# A helical minibinder against phage baseplate assembly protein V

The surface that this binder covers on phage baseplate assembly protein V, from Pseudomonadota, runs from an amino-terminal helix across neighbouring strands and loops. It offers leucines, valines and prolines for nonpolar packing, with arginines and glutamates among them. The binder, 93 residues long, lays two helices along it.

Target sequence: MSPDLAFRVSELERRLVNLLRRGVIAETDPANARARVRSGELLTAWLPWITTRAGGDRSWWAPEPGEAVVLLCPEGEPGLGVILPALYSTGAPAPAASADIHRTVHGDGSSVTVDRAAKRVVIDLPGDLVIRAGGTIHVDAQAIRLLEGG

Starting binder: MSEEEKMRRMEKLVERMEKLLAEKNKVAYQIVAYAEEIADLMVRLKKASGDEAEKIRKEMAKANAAIQKLQAELEKLVAQFWEARNEIKELAS

Modelled complex:
């Protein structure tokens, strides 16, 4: 392969790889659904992030400072990009390692776990649980246990 | 295949890689544009109710569906780019 052709291939590869860049959330602006990312020495403008659902059924789970993210960067420009969902890292390990478990863990220790092998749902909170219904709350069980802790 | 034929094929593959990269950038810009739209709509939705809220939710769903299609297209373009690159590697070996 000629040196000229090899250079062109190398440049095209570099441009493709720069489409996806790693970064860390530096600041958040929840009121405007945006965050800033540090990628190398660059601190981005206020960028949106991609959510899992964004319609009538929608999710809100803002990234937090220190979270590892990926930027989709048109033309390799992180300041013009969009934030992709976070990756698990050593500082934020996966909350579960079983195919039978769906688990969400929050920074305060709150968790919700659905374990289909045990046929159990666990809601574990250091704080309050609030349930509101515009209609009826129906509870039907073999037993209901209500304990007032002390 | 002669060395000259291999060179001509590699030149065509490089031109294909250039076109794929350009199309990839167009798709990436479209994803960014829809993501910006969704972020703005989420802010507006916080203060909307009734029919206004329903209109906003429908627009968000449409934009999100567009992002999903564009992400699939982006993956396809990237895969085609590497296919061309790998063929160059085979021809140069």
């Amino acid at each position: 392969m000629s040196p000229d052709l090899a250079f062109r291939v190398s440049e095209l590869e570099r441009r493709l790889v720069n489409l996806l860049r790693r970064g860390v959330i530096a600041e958040t602006d929840p009121a405007n659904a945006r965050a800033r990312v540090r990628s190398g020495e660059l601190l981005t403008a206020w960028l949106p992030w991609i959510t899992t659902r964004a319609g009538g059924d929608r999710s809100w789970w803002a990234p937090e400072p220190g979270e590892a993210v990926v930027l989709l960067c048109p033309e390799g420009e992180p300041g013009l990009g969009v934030i992709l969902p976070a990756l698990y890292s050593t500082g934020a390990p996966a909350p579960a390692a079983s195919a039978d478990i769906h688990r969400t863990v929050h920074g305060d220790g709150s968790s919700v776990t659905v374990d289909r092998a045990a046929k159990r749902v666990v809601i574990d909170l250091p704080g309050d649980l609030v349930i509101r219904a515009g209609g009826t709350i129906h509870v039907d069980a073999q037993a209901i246990r209500l304990l007032e802790g002390g | 295949m002669s060395e000259e034929e291999k060179m001509r094929r590699m030149e065509k593959l490089v031109e294909r890689m250039e076109k794929l990269l350009a199309e990839k950038n167009k798709v990436a810009y479209q994803i960014v544009a829809y993501a910006e739209e969704i972020a703005d709509l989420m802010v507006r939705l916080k203060k909307a109710s009734g029919d206004e809220a329903e209109k906003i939710r429908k627009e968000m769903a449409k934009a999100n569906a567009a992002i999903q299609k564009l992400q699939a297209e982006l993956e396809k373009l990237v895969a085609q780019f590497w296919e061309a690159r790998n063929e160059i590697k085979e021809l140069a070996s």

All structures and effects on binding described here come from computation, and none has been measured. Each variant is made from the baseline, the best design so far, and compared with it.

1. Swapping N to D at position 64 and R to Y at position 85, both in the second helix, makes the modelled interaction far weaker. In the baseline, N64 rests against target A54, while R85 touches target V9 and forms a salt bridge with target E13. The variant cannot be placed reliably. Losing the bridge is a plausible cause, but neither swap is tested alone. Both are dropped.

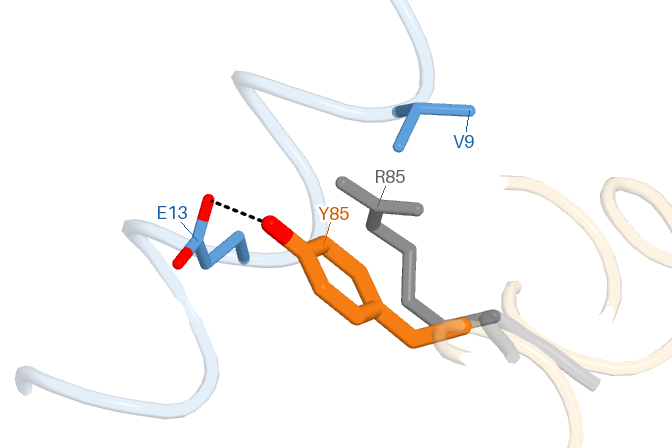
R to Y at position 85, with the old side chain gray, the new one orange and target V9 and E13 blue. Here and below, any dashes link polar atoms that lie close in one sampled model; the description keeps to bonds found in a majority of the models.

2. With I to R at position 38, in the first helix, predicted affinity is far lower. Either side chain meets target A54, but binder V32 loses target V82, binder A35 loses target P48, and binder N25 loses its hydrogen bond to the backbone of target E75. A long, charged side chain may unseat this stretch of helix. I38 stays.

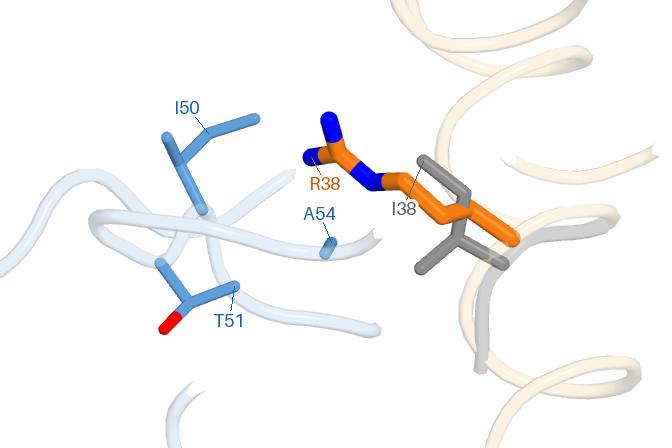
I to R at position 38, beside target I50, T51 and A54.

3. The swap of A to E at position 39, in the first helix, greatly weakens the modelled interaction. Alanine only grazes target N32, A33, R34 and P48, and the glutamate variant has no dependable placement. The site probably lacks room for a larger, charged group, so alanine remains.

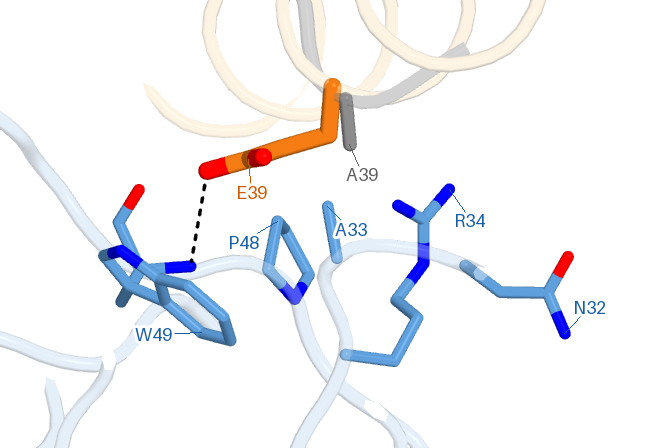
A to E at position 39, among target N32, A33, R34 and P48.

4. Changing M to E at position 7, early in the first helix, leaves predicted affinity about the same. Methionine brushes target S2 and L5, whereas glutamate hydrogen-bonds to the backbone and side chain of S2. Binder Y29 meanwhile loses its hydrogen bond to target E75, perhaps cancelling the gain. The baseline stands.

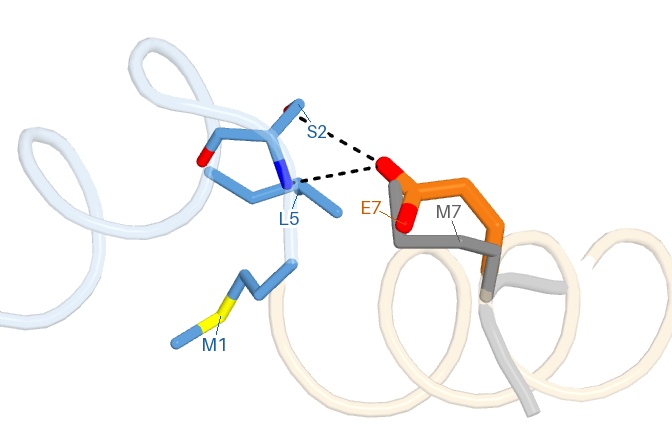
M to E at position 7, near target M1, S2 and L5.

5. Swapping Q to L at position 71 and K to M at position 89, both in the second helix, makes the modelled interaction stronger. Q71 lightly touches target I50 and L84, and L71 has no steady partner in this model. M89 packs against target M1, where lysine had no lasting contact. Elsewhere, binder I88 takes over target V9 from binder R85, and binder N25 adds a hydrogen bond to target E75. Extra nonpolar packing may help, though neither swap can be credited alone. This variant becomes the baseline.

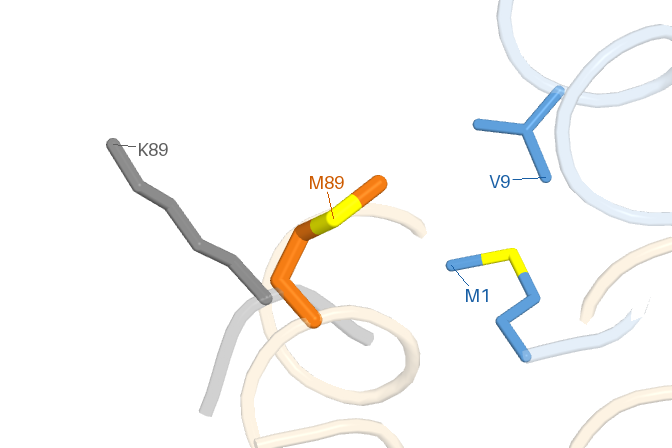
K to M at position 89, with target M1 and V9.

6. After M to K at position 17 and M to W at position 42, both in the first helix, predicted affinity is far lower. The methionines lie against target L12 and W60 respectively, and no reliable complex emerges for the variant. A charge beside leucine or an oversized ring could be responsible. Neither swap is kept.

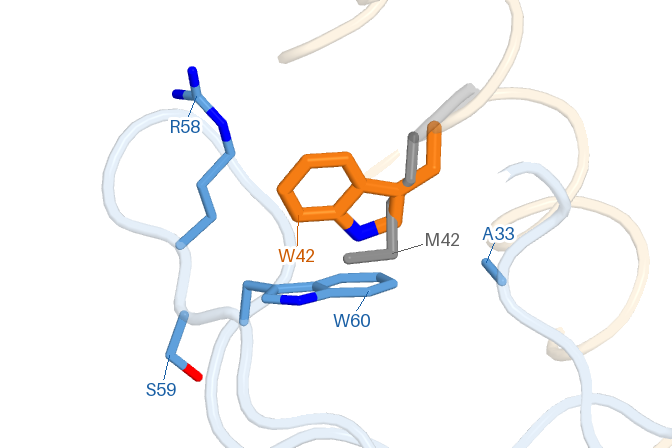
M to W at position 42, near target A33, R58 and W60.

7. Combining V to Y at position 14 with A to F at position 28 leaves the modelled interaction far weaker. These small first-helix residues fit against target L5 and P74 respectively. With aromatic rings in their place the binder's position is uncertain, possibly because one or both crowd the interface. The pair is discarded.

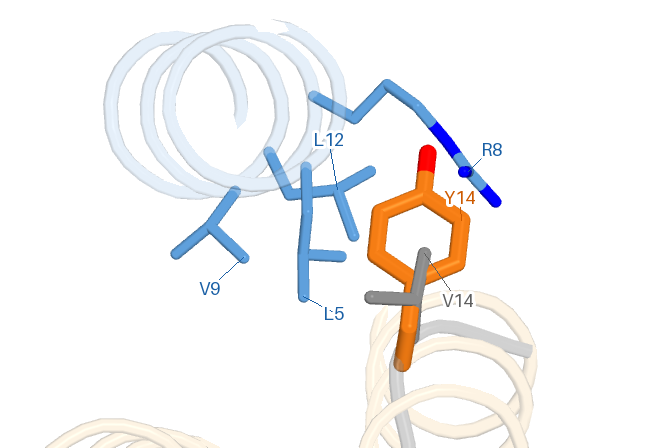
V to Y at position 14, facing target L5, R8, V9 and L12.

8. Predicted affinity is essentially unchanged by K to R at position 55, in the second helix. Neither side chain holds a contact with the target, and the positive charge is conserved. The baseline keeps lysine.

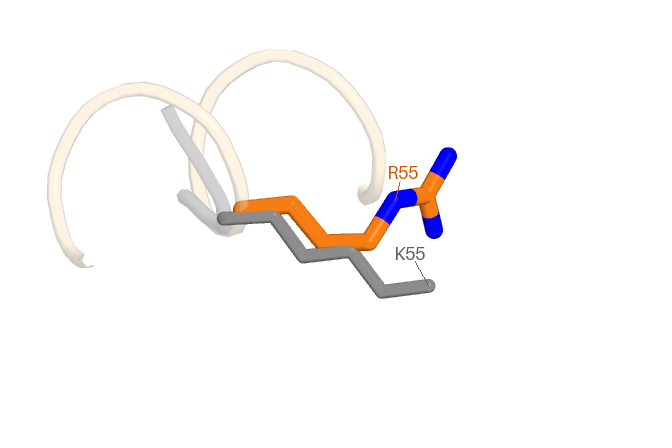
K to R at position 55, with no target residue near enough to draw.

9. With E to D at position 15, in the first helix, the modelled interaction holds about level. E15 has no steady partner, while D15 forms a salt bridge with target R8. Binder E11 loses its own bridge to that arginine, so the swap appears to trade one acid for another. It is not adopted.

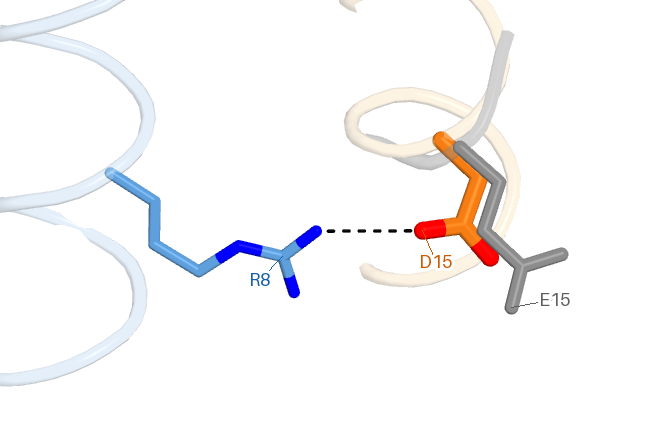
E to D at position 15, beside target R8.

10. Swapping V to F at position 32 and A to F at position 35 sharply lowers predicted affinity. On the first helix, V32 nestles against target P74, G81 and V82, and A35 against target P48 and V82. The variant yields no trustworthy arrangement, suggesting that this close fit cannot take both rings. The smaller residues stay.

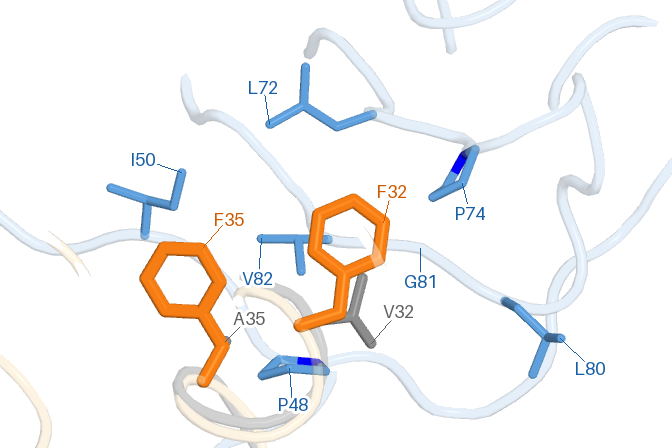
V to F at position 32 and A to F at position 35, around target P48, P74, G81 and V82.

11. The swap of R to I at position 57, in the second helix, makes little difference to predicted affinity. Arginine touches target G56 but sits near the like charge of target R58, while isoleucine touches target G55. Removing the apparent repulsion brings no clear benefit, and the baseline is retained.

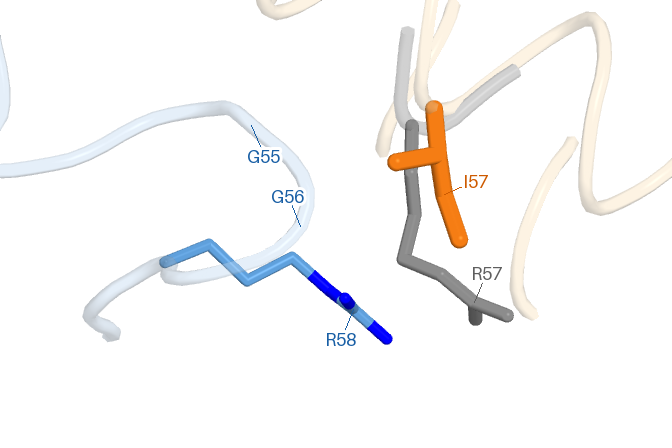
R to I at position 57, near target G55, G56 and R58.

12. The modelled interaction gets weaker with Y to R at position 29, in the first helix. Tyrosine lies against target P74 and E75. Arginine keeps the proline contact and forms a salt bridge with E75, while binder L21 loses target L12. The bridge may not repay the loss of a broad ring, especially as pairing charges costs them some hydration. Tyrosine stays.

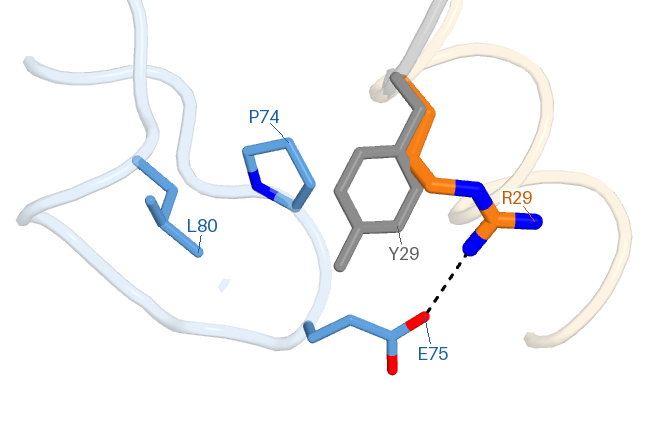
Y to R at position 29, with target P74, E75 and L80.

13. Together, D to E at position 40 and A to E at position 72 give lower predicted affinity. Either acid at position 40, in the first helix, bridges to target R34, and position 72, in the second, has no steady contact before or after. The contacts do not explain the decline. Both swaps are dropped.

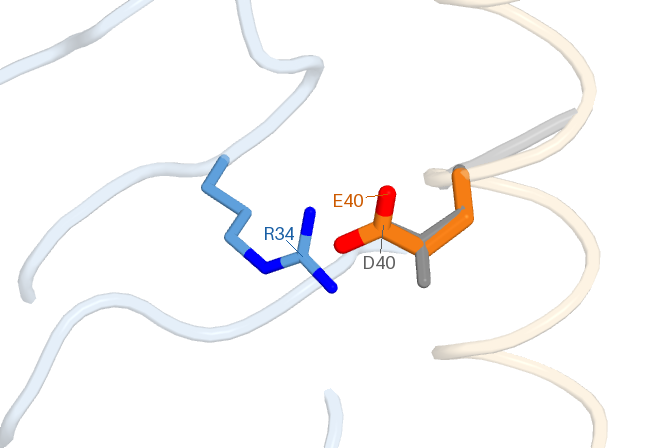
D to E at position 40, beside target R34.

14. Changing A to P at position 66 leaves the modelled interaction about as strong as before. Neither residue engages the target. Proline often bends a helix, which may explain shifts elsewhere: binder A28 and I67 gain target L72 and I50, while binder L74 and V78 lose target L19 and L16. The second helix keeps its alanine.

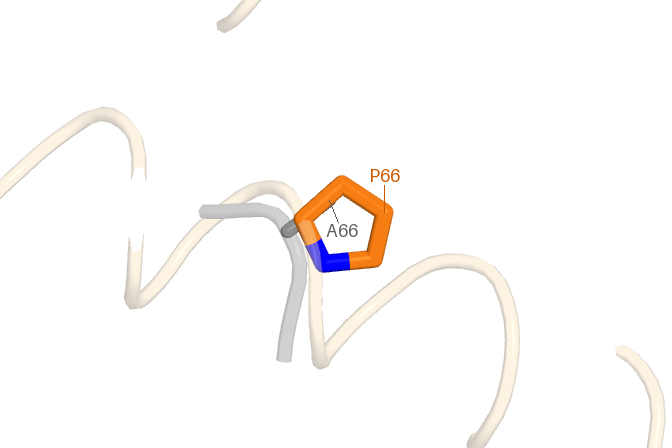
A to P at position 66, with no target residue close enough to show.

15. With A to G at position 39 and R to P at position 57, one in each helix, predicted affinity is much lower. G39 only skims target A33 and R34, and P57 gives up firm contact with target G56. Binder E36 loses its salt bridge to target R34, and binder A35 loses target V82. Glycine and proline can both destabilize helices, so either might loosen this region. Neither is carried forward.

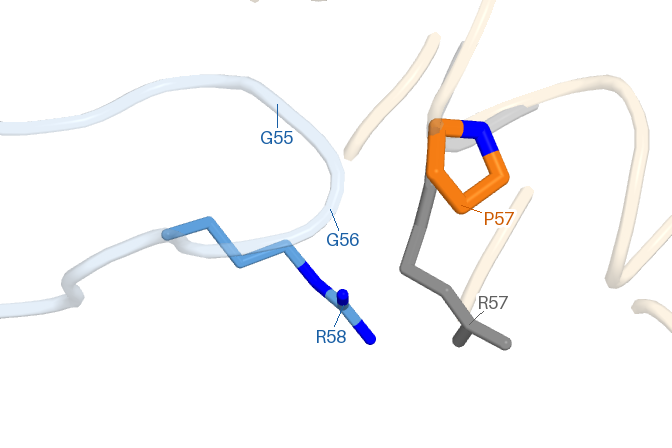
R to P at position 57, near target G55, G56 and R58.

16. Swapping K to A at position 24, in the first helix, makes the modelled interaction stronger. Lysine leans on target L19, which alanine scarcely reaches. Binder V14, A28 and I67 gain target R8, L72 and I50 respectively, while binder L21, I38 and L45 lose target L12, A54 and R58. Removing a charge from beside leucine may let the helices settle better, although similar gains at A28 and I67 brought no benefit in variant 14. This variant becomes the baseline.

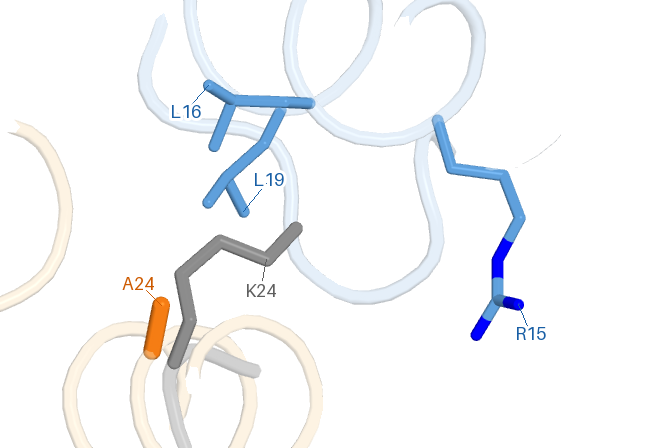
K to A at position 24, facing target R15, L16 and L19.

17. Predicted affinity hardly moves with M to F at position 42 and L to M at position 74, one in each helix. F42 keeps the contacts with target A33 and W60, and M74 keeps target L72 while adding L19. Binder K46 loses its hydrogen bond to the backbone of target P30. These nonpolar exchanges seem tolerated as a pair, but are not adopted.

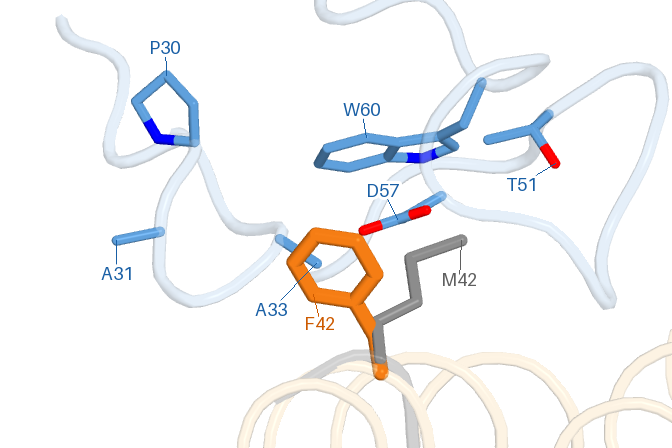
M to F at position 42, among target P30, A33 and W60.

18. Pairing A to M at position 24 with Y to R at position 29, both in the first helix, leaves the modelled interaction about the same. M24 reaches further than alanine, packing against target L16 and L19. R29 again touches target P74 and bridges to target E75. Since that swap alone lowered predicted affinity in variant 12, methionine may be compensating, though the baselines differ. Neither swap is kept.

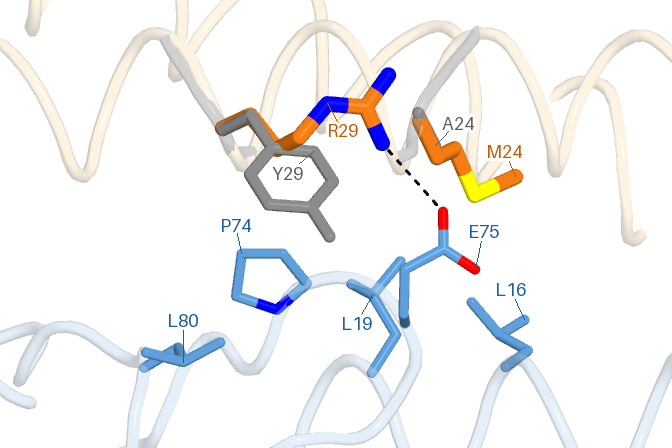
A to M at position 24 and Y to R at position 29, with target L16, L19, P74 and E75.

The best design is variant 16, which carries K to A at position 24, Q to L at position 71 and K to M at position 89. Its predicted affinity is far higher than that of the starting design. Its interface is modelled with confidence, and here binder L71 rests against target L84 and Y88.

Final binder: MSEEEKMRRMEKLVERMEKLLAEANKVAYQIVAYAEEIADLMVRLKKASGDEAEKIRKEMAKANAAIQKLLAELEKLVAQFWEARNEIMELAS

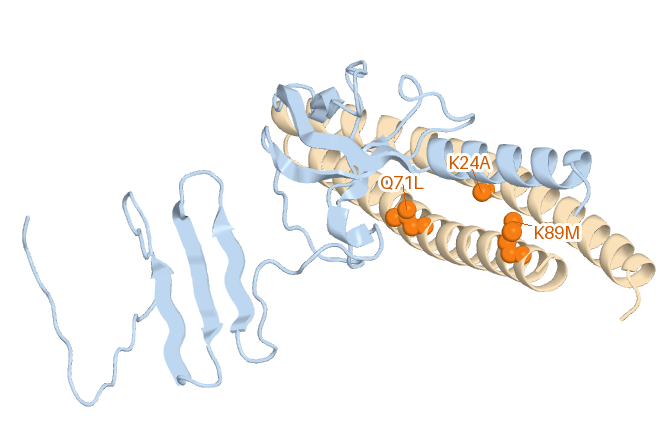
The final complex, with the target pale blue, the binder pale orange and side chains that differ from the start as orange spheres.

Along the target's amino-terminal helix, the predictions favor nonpolar cover. Binder M10, V14, M17, L21, F81 and W82 meet target L5, L12 and L16, while binder I88 and M89 cover target M1. Position 24 fares better with alanine than with lysine. Charged partners complete this patch, with binder E18 paired to target R8 and binder R85 to target E13.

Across the strands and loops, the predictions favor small binder side chains at positions 28, 32, 35 and 39, isoleucine over arginine at 38, and tyrosine at 29. Acids at 36 and 40 meet target R34, and methionine or phenylalanine at 42 meets target W60. The clearest changes to avoid are arginine at 38 and glutamate at 39. Paired swaps also warn against aromatic rings at the closely fitted small positions, and against combining glycine at 39 with proline at 57. A new salt bridge or hydrogen bond is not enough to raise predicted affinity here when an existing contact is lost along the way.